# A helical minibinder against YhcF

The target is YhcF, a DNA-binding transcriptional regulator of the GntR family from Dysgonomonas. Its site is a helical surface with exposed hydrophobic side chains bordered by charged ones. Structures and binding outcomes here were all computed, and none was measured.

Target sequence: MEFHKNKPIYLQIVDVISQKIVTKEWREETKIPTVKELAKELEVNHNTLMRSLELLQSEDVLMSKRGVGLFLTKDSYKNALDLMRRSFYENQVPEFFSTMNSLKITLGELIDLYKTNKRVSETSLI

Starting binder: SAEDERRLRELEAEGDRLIARIMDAARQLKNAPDSDKRRIRRLMDEIGRLLSRLFAPMDEYARISQ

Here is the predicted structure of the unmutated complex.
Amino acid sequence: MEFHKNKPIYLQIVDVISQKIVTKEWREETKIPTVKELAKELEVNHNTLMRSLELLQSEDVLMSKRGVGLFLTKDSYKNALDLMRRSFYENQVPEFFSTMNSLKITLGELIDLYKTNKRVSETSLI
Amino acid sequence: SAEDERRLRELEAEGDRLIARIMDAARQLKNAPDSDKRRIRRLMDEIGRLLSRLFAPMDEYARISQ
Repeated sequence: MEFHKNKPIYLQIVDVISQKIVTKEWREETKIPTVKELAKELEVNHNTLMRSLELLQSEDVLMSKRGVGLFLTKDSYKNALDLMRRSFYENQVPEFFSTMNSLKITLGELIDLYKTNKRVSETSLI
Repeated sequence: SAEDERRLRELEAEGDRLIARIMDAARQLKNAPDSDKRRIRRLMDEIGRLLSRLFAPMDEYARISQ
């Protein structure tokens, strides 16, 4: 997988795993692939992946079942979504407004774009 | 009209104040220790509230400026 240079790799791995959960690629209370399988699939260092998995356990997204491996908790969807929302508010939101300022994009232009995208989205759903 | 221009300036100033508060809350969130769950939740709720508040006055701005 490709990583952004402005964010620690282990947090980007957390985002990738959280995305699998919120899109239902991985379902609550199921077993996840082994650390070895995930490290190969994601093309990441084992120690970096372990740090990501420890964070996900501390946030009650993953749990260890002795002798079996790592599983999604029953609250994994809610907690993964919370992690993704935190990352969004912490990083993407301020970067977006900073970029708007750099490009001289006014609030009026932003709202016009928002209204255009909302109209297109609604048309696509019909 | 002069009334429309005054309202647009008011809405833009309100939007700018909301964005400044969002940026400050995001900075605080980035600096909050992971263990401080109460502070993290409070900051996330605040940012969400401010973002939600931002779209309403900006919708009015767009309607007046068309």

The 66-residue binder had two helices joined by a loop. Its middle covered target Y89, P94 and F97, its loop met target R86, and the end of helix 2 lay against target I111 and K115.

## The face of helix 2

In trial 1, D to H at position 16, G to P at 48 and A to V at 62 made the modelled interaction stronger. Binder P48 rested on target Y89, which glycine had only grazed, and V62 added target I111 to alanine's contact with K115. Binder H16 had no lasting contact. Fuller nonpolar packing may have helped, though no edit was isolated. All three were carried forward.

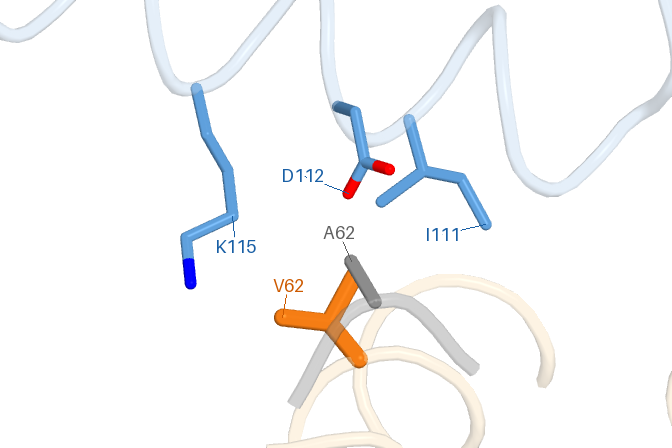
A to V at position 62 near target I111, D112 and K115, with the old side chain gray, the new one orange and target residues blue. In every panel, a dashed line is a polar contact in that particular model; the text follows the consensus of the predictions, so the two can differ.

Trial 2, P to G at position 48 and V to I at 62, gave a poorer predicted binder than the running best. Isoleucine additionally reached target Y114, but glycine largely let go of target Y89, and binder K30 lost its hydrogen bond to target N91.

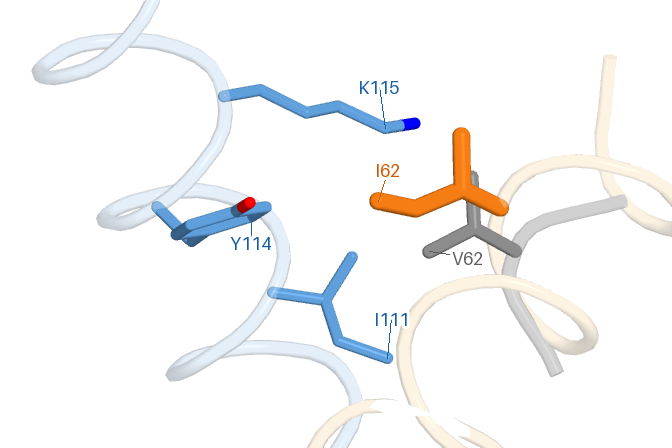
V to I at position 62, with target I111, Y114 and K115.

Trial 3 combined A to G at position 20, M to R at 44 and P to G at 48, and was predicted to impair binding severely. No reliable pose emerged. Binder M44 had lain against target R85, R86 and Y89, where another arginine could face repulsion. Glycine at the noncontacting position 20 may also have loosened helix 1.

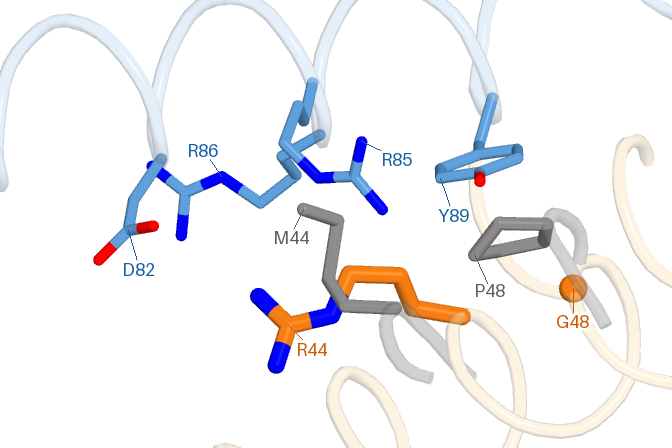
M to R at position 44 and P to G at 48, with target D82, R85, R86 and Y89.

Y to H at position 61 and V to I at 62, in trial 4, were predicted to be harmless. The smaller ring kept target I111 but lost G108, while isoleucine exchanged target I111 for Y114. With no net gain, neither was kept.

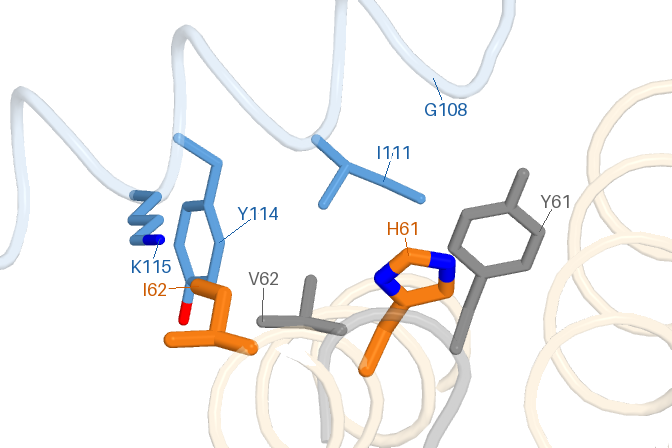
Y to H at position 61 and V to I at 62, with target G108, I111, Y114 and K115.

Trial 5, H to D at position 16 and L to F at 51, left predicted binding about level. Neither residue at 16 held a contact. Phenylalanine reached target V93 as well as F97, but binder I22 came off target F97. The running best stood.

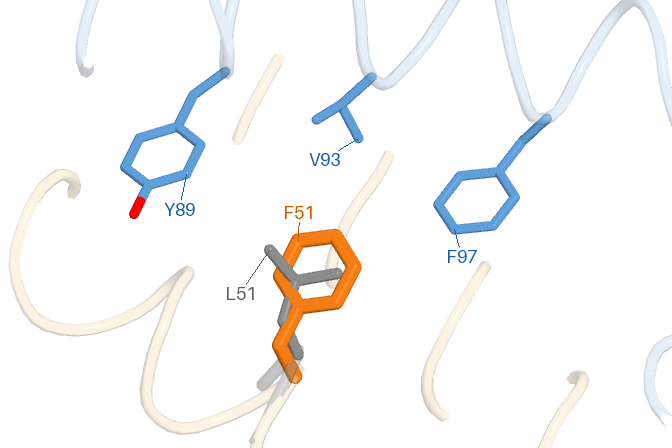
L to F at position 51, with target Y89, V93 and F97.

## The hydrophobic centre and its flanks

In trial 6, E to I at position 12 and Y to H at 61 were computed to be strongly unfavorable. The complex could not be placed with confidence. Binder E12 had only brushed target L107, and H61 had been tolerated in trial 4, so the contacts offered little explanation.

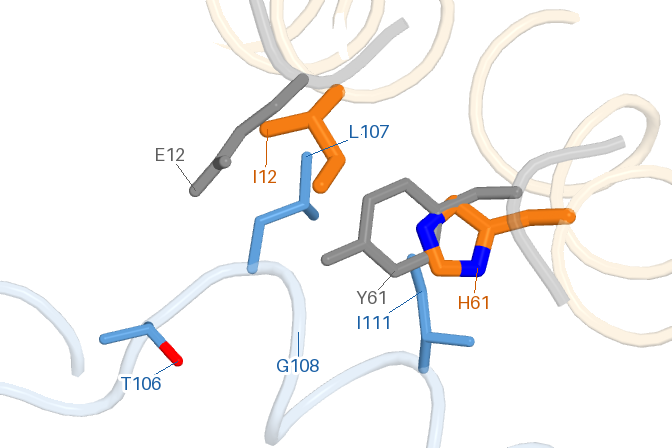
E to I at position 12 and Y to H at 61, with target T106, L107, G108 and I111.

Trial 7, I to F at position 19 and I to M at 47, produced a far poorer predicted binder. The isoleucines had sat on target F97 and Y89 respectively, and without them the pose was uncertain. Both replacements were hydrophobic, suggesting that shape mattered too.

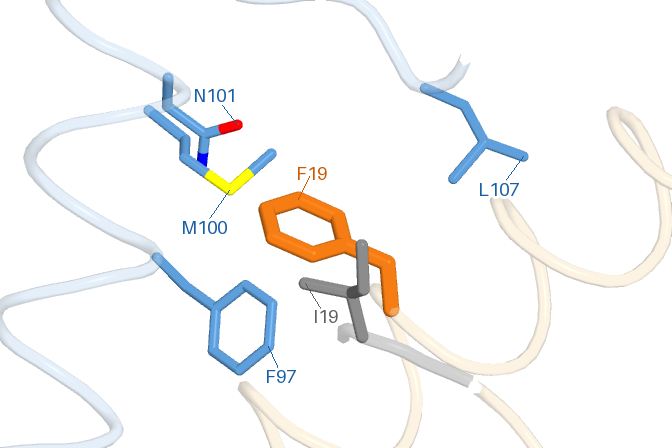
I to F at position 19, with target F97, M100, N101 and L107.

With I to W at position 19 and V to Y at 62 in trial 8, the modelled interaction became much weaker. No dependable arrangement was found. Large rings may have crowded target F97 and the I111/K115 surface, where compact branched side chains had fitted.

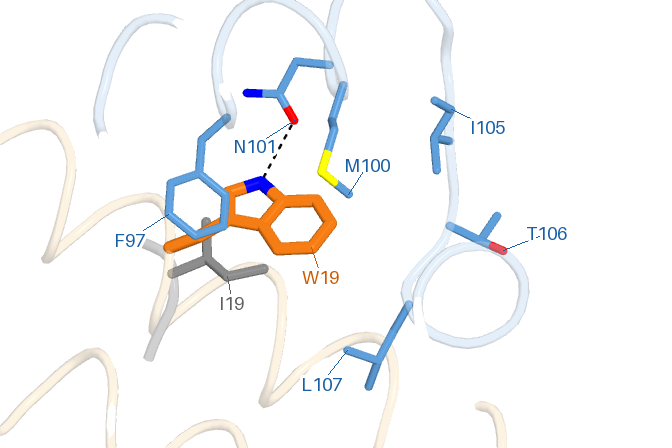
I to W at position 19, with nearby target residues including F97, M100 and L107.

Trial 9 made I to L at position 47, L to E at 54 and Q to D at 66, and was predicted to be very harmful. The binding mode was unresolved. Binder L54 had touched target F97, so glutamate risked burying a charge. The edit at 47 also reshaped a contact with target Y89, whereas Q66 had scarcely met target K115.

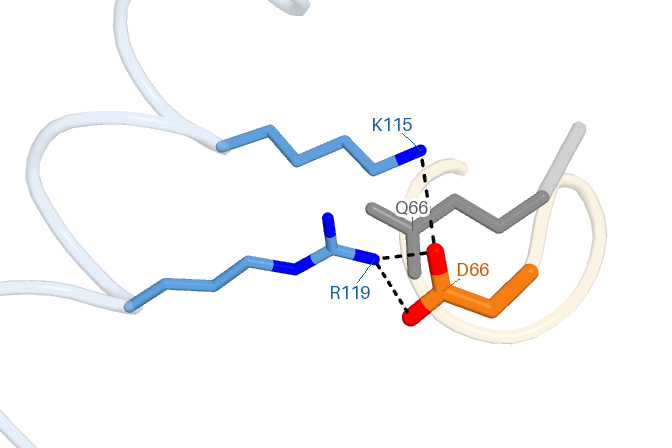
Q to D at position 66, with target K115 and R119.

Trial 10, I to V at position 22, A to D at 26 and K to H at 30, was predicted to impair binding greatly. It yielded no trustworthy pose. The original residues had met target F97, P94 and E90/N91 respectively. Aspartate against the nonpolar ring of target P94 was one plausible cause.

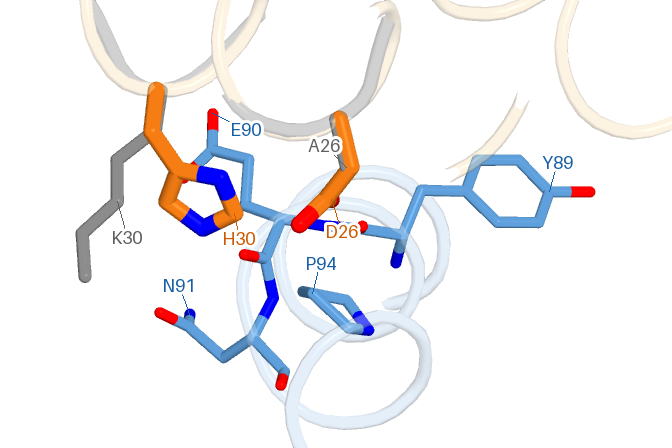
A to D at position 26 and K to H at 30, laid onto the earlier design's pose, with target Y89, E90, N91 and P94.

Y to F at position 61 and Q to K at 66, in trial 11, made little difference to predicted binding. Phenylalanine preserved the contacts with target G108 and I111, suggesting that the hydroxyl was dispensable. Lysine brought like charge near target K115 and R119. Neither edit was retained.

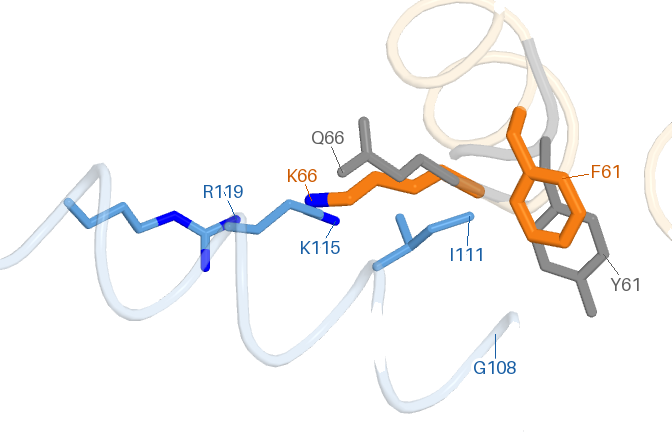
Y to F at position 61 and Q to K at 66, with target G108, I111, K115 and R119.

## The loop and the outer positions

Trial 12, D to N at position 34 and L to F at 51, gave a better predicted binder. In the loop, a hydrogen bond replaced the salt bridge to target R86. Binder F51 again spanned target V93 and F97, and binder K37 regained a salt bridge to target E59. Since F51 had brought no net gain in trial 5, its partner edit probably mattered. Both entered the running best.

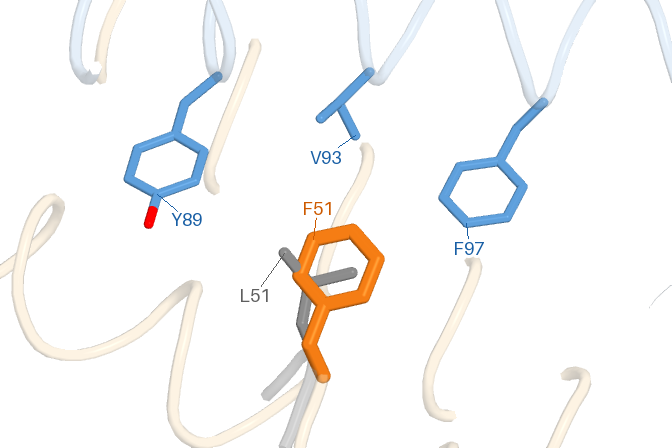
L to F at position 51, with target Y89, V93 and F97.

In trial 13, E to I at position 12 and V to I at 62 weakened the modelled interaction. Binder I12 settled on target L107, and I62 extended from target K115 to I111 and Y114. Binder L29 lost target Y89 and binder Y61 lost target G108, so local gains may have cost fit elsewhere.

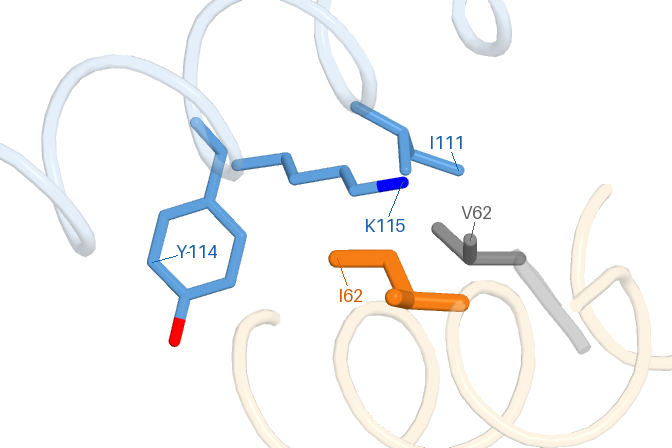
V to I at position 62, with target I111, Y114 and K115.

Trial 14, E to L at position 46 and P to V at 57, was predicted to improve binding. Neither position contacted the target steadily, before or after. Elsewhere, binder H16 gained target L107, binder M58 gained target L110, and binder D59 hydrogen-bonded to target Y114. Removing a proline may have let helix 2 seat better, although these gains had also appeared in trial 13. Both edits were kept.

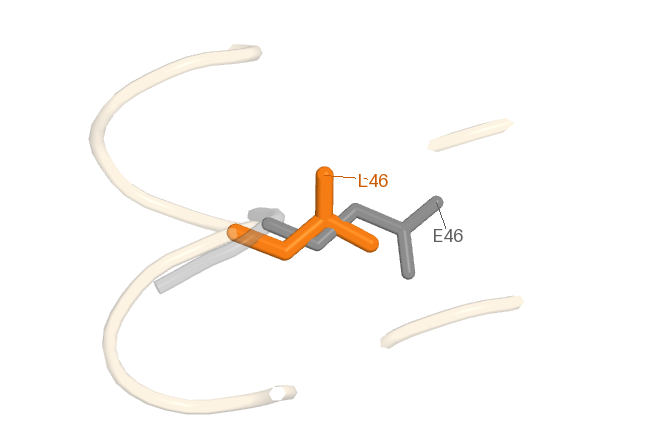
E to L at position 46, with no target residue close enough to draw.

## The contacts along both helices

K to V at position 30 and P to Y at 48, in trial 15, were computed to be unfavorable. Valine still touched target E90 but could not supply lysine's hydrogen bond to N91. Tyrosine, despite its size, only skimmed target R85 and Y89, losing proline's close fit.

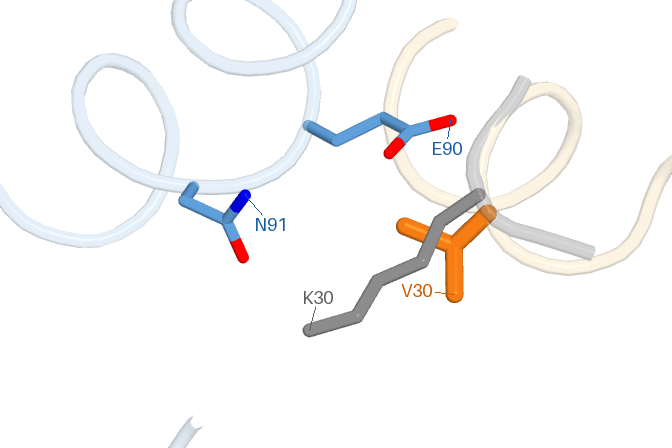
K to V at position 30, with target E90 and N91.

Trial 16, M to K at position 58 and D to E at 59, made a much poorer predicted binder. Lysine lost target L110 and brought charge to a hydrophobic patch. The longer acid lost aspartate's hydrogen bond to target Y114 and salt bridge to K118, suggesting that reach mattered as well as charge.

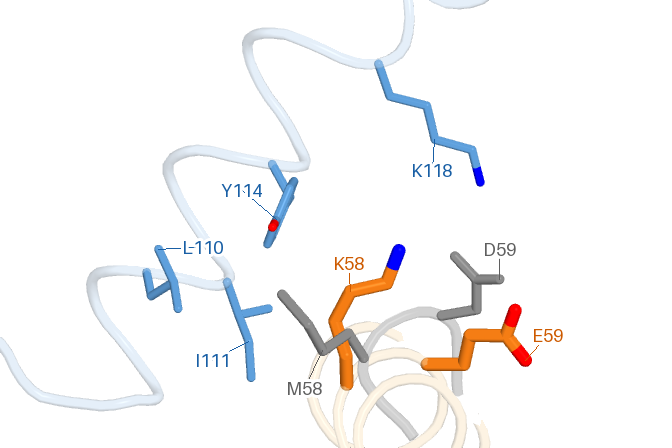
M to K at position 58 and D to E at 59, with target L110, I111, Y114 and K118.

In trial 17, P to I at position 48 and M to V at 58 sharply weakened the modelled interaction. The pose became unreliable. Valine was probably too short to span target L110, I111 and Y114 as methionine had, and proline's contact with target Y89 was disturbed at the same time.

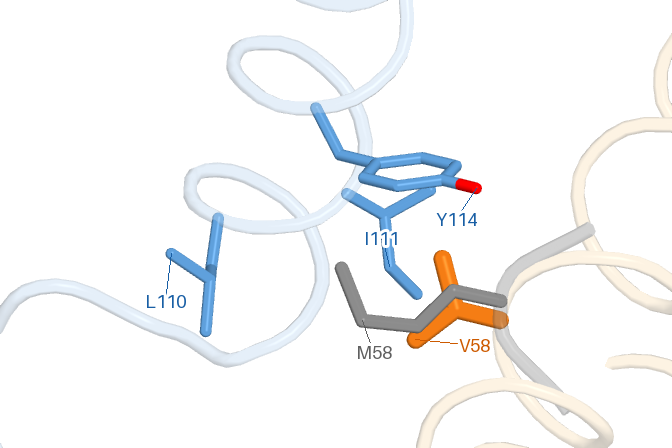
M to V at position 58, with target L110, I111 and Y114.

Trial 18, M to K at position 23 and K to N at 30, was predicted to be harmful. Binder K23 kept target F97 but lost P94. Binder N30 stayed against target E90 yet, though polar, made no hydrogen bond to N91, perhaps for lack of length.

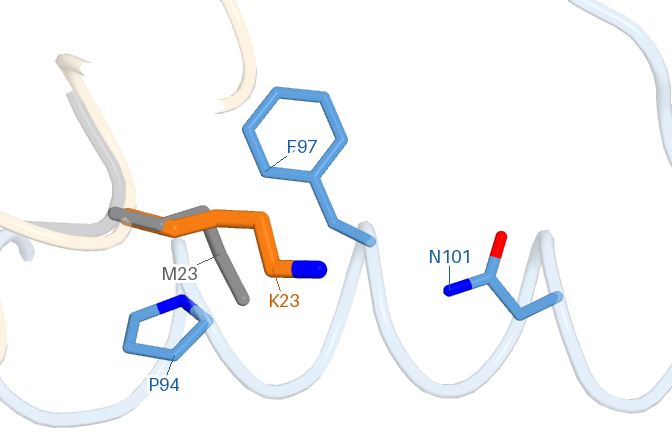
M to K at position 23, with target P94, F97 and N101.

H to Y at position 16 and R to G at 17, in trial 19, left the modelled interaction essentially unchanged. Tyrosine kept the contact with target L107 and added a hydrogen bond to its backbone, while position 17 stayed clear of the target. Glycine's cost to the helix may have offset that bond. Neither was adopted.

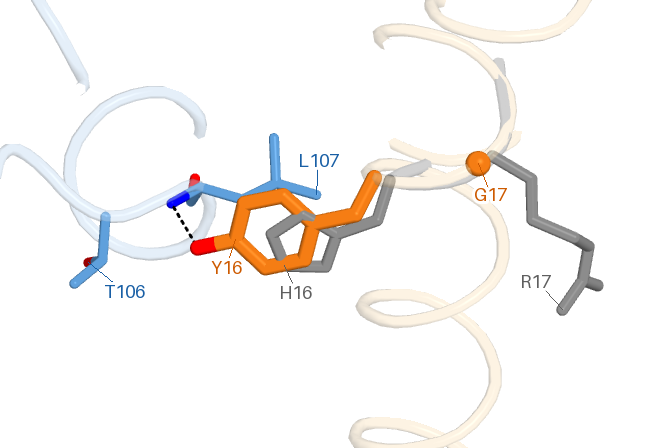
H to Y at position 16 and R to G at 17, with target T106 and L107.

## The interface as a whole

The best design came from trial 14 and carried H16, N34, L46, P48, F51, V57 and V62. It was a far better predicted binder than the start, with a confidently modelled interface.

Final binder: SAEDERRLRELEAEGHRLIARIMDAARQLKNAPNSDKRRIRRLMDLIPRLFSRLFAVMDEYVRISQ

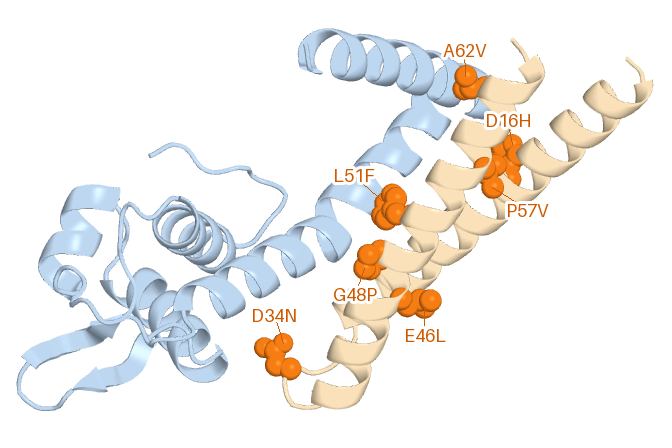
The final complex, with the target pale blue, the binder pale orange and side chains that differ from the start as orange spheres.

Edits always came in groups, so preferences at single positions remained inferences. The predictions favored a closely fitted hydrophobic centre: binder I19, M23, F51 and L54 around target F97, small A26 on target P94, and M44, I47 and compact P48 on target Y89. Farther along, they favored long, nonpolar M58 across target L110, I111 and Y114, a ring at 61, and valine at 62.

At the edges, they favored polar side chains of suitable reach: binder K30 for target N91, N34 for target R86, K37 for target E59, and D59 for target Y114 and K118. They went against designs with large rings at binder position 19, charges at 23, 26, 44, 54 or 58, or replacements for K30, I47 or P48.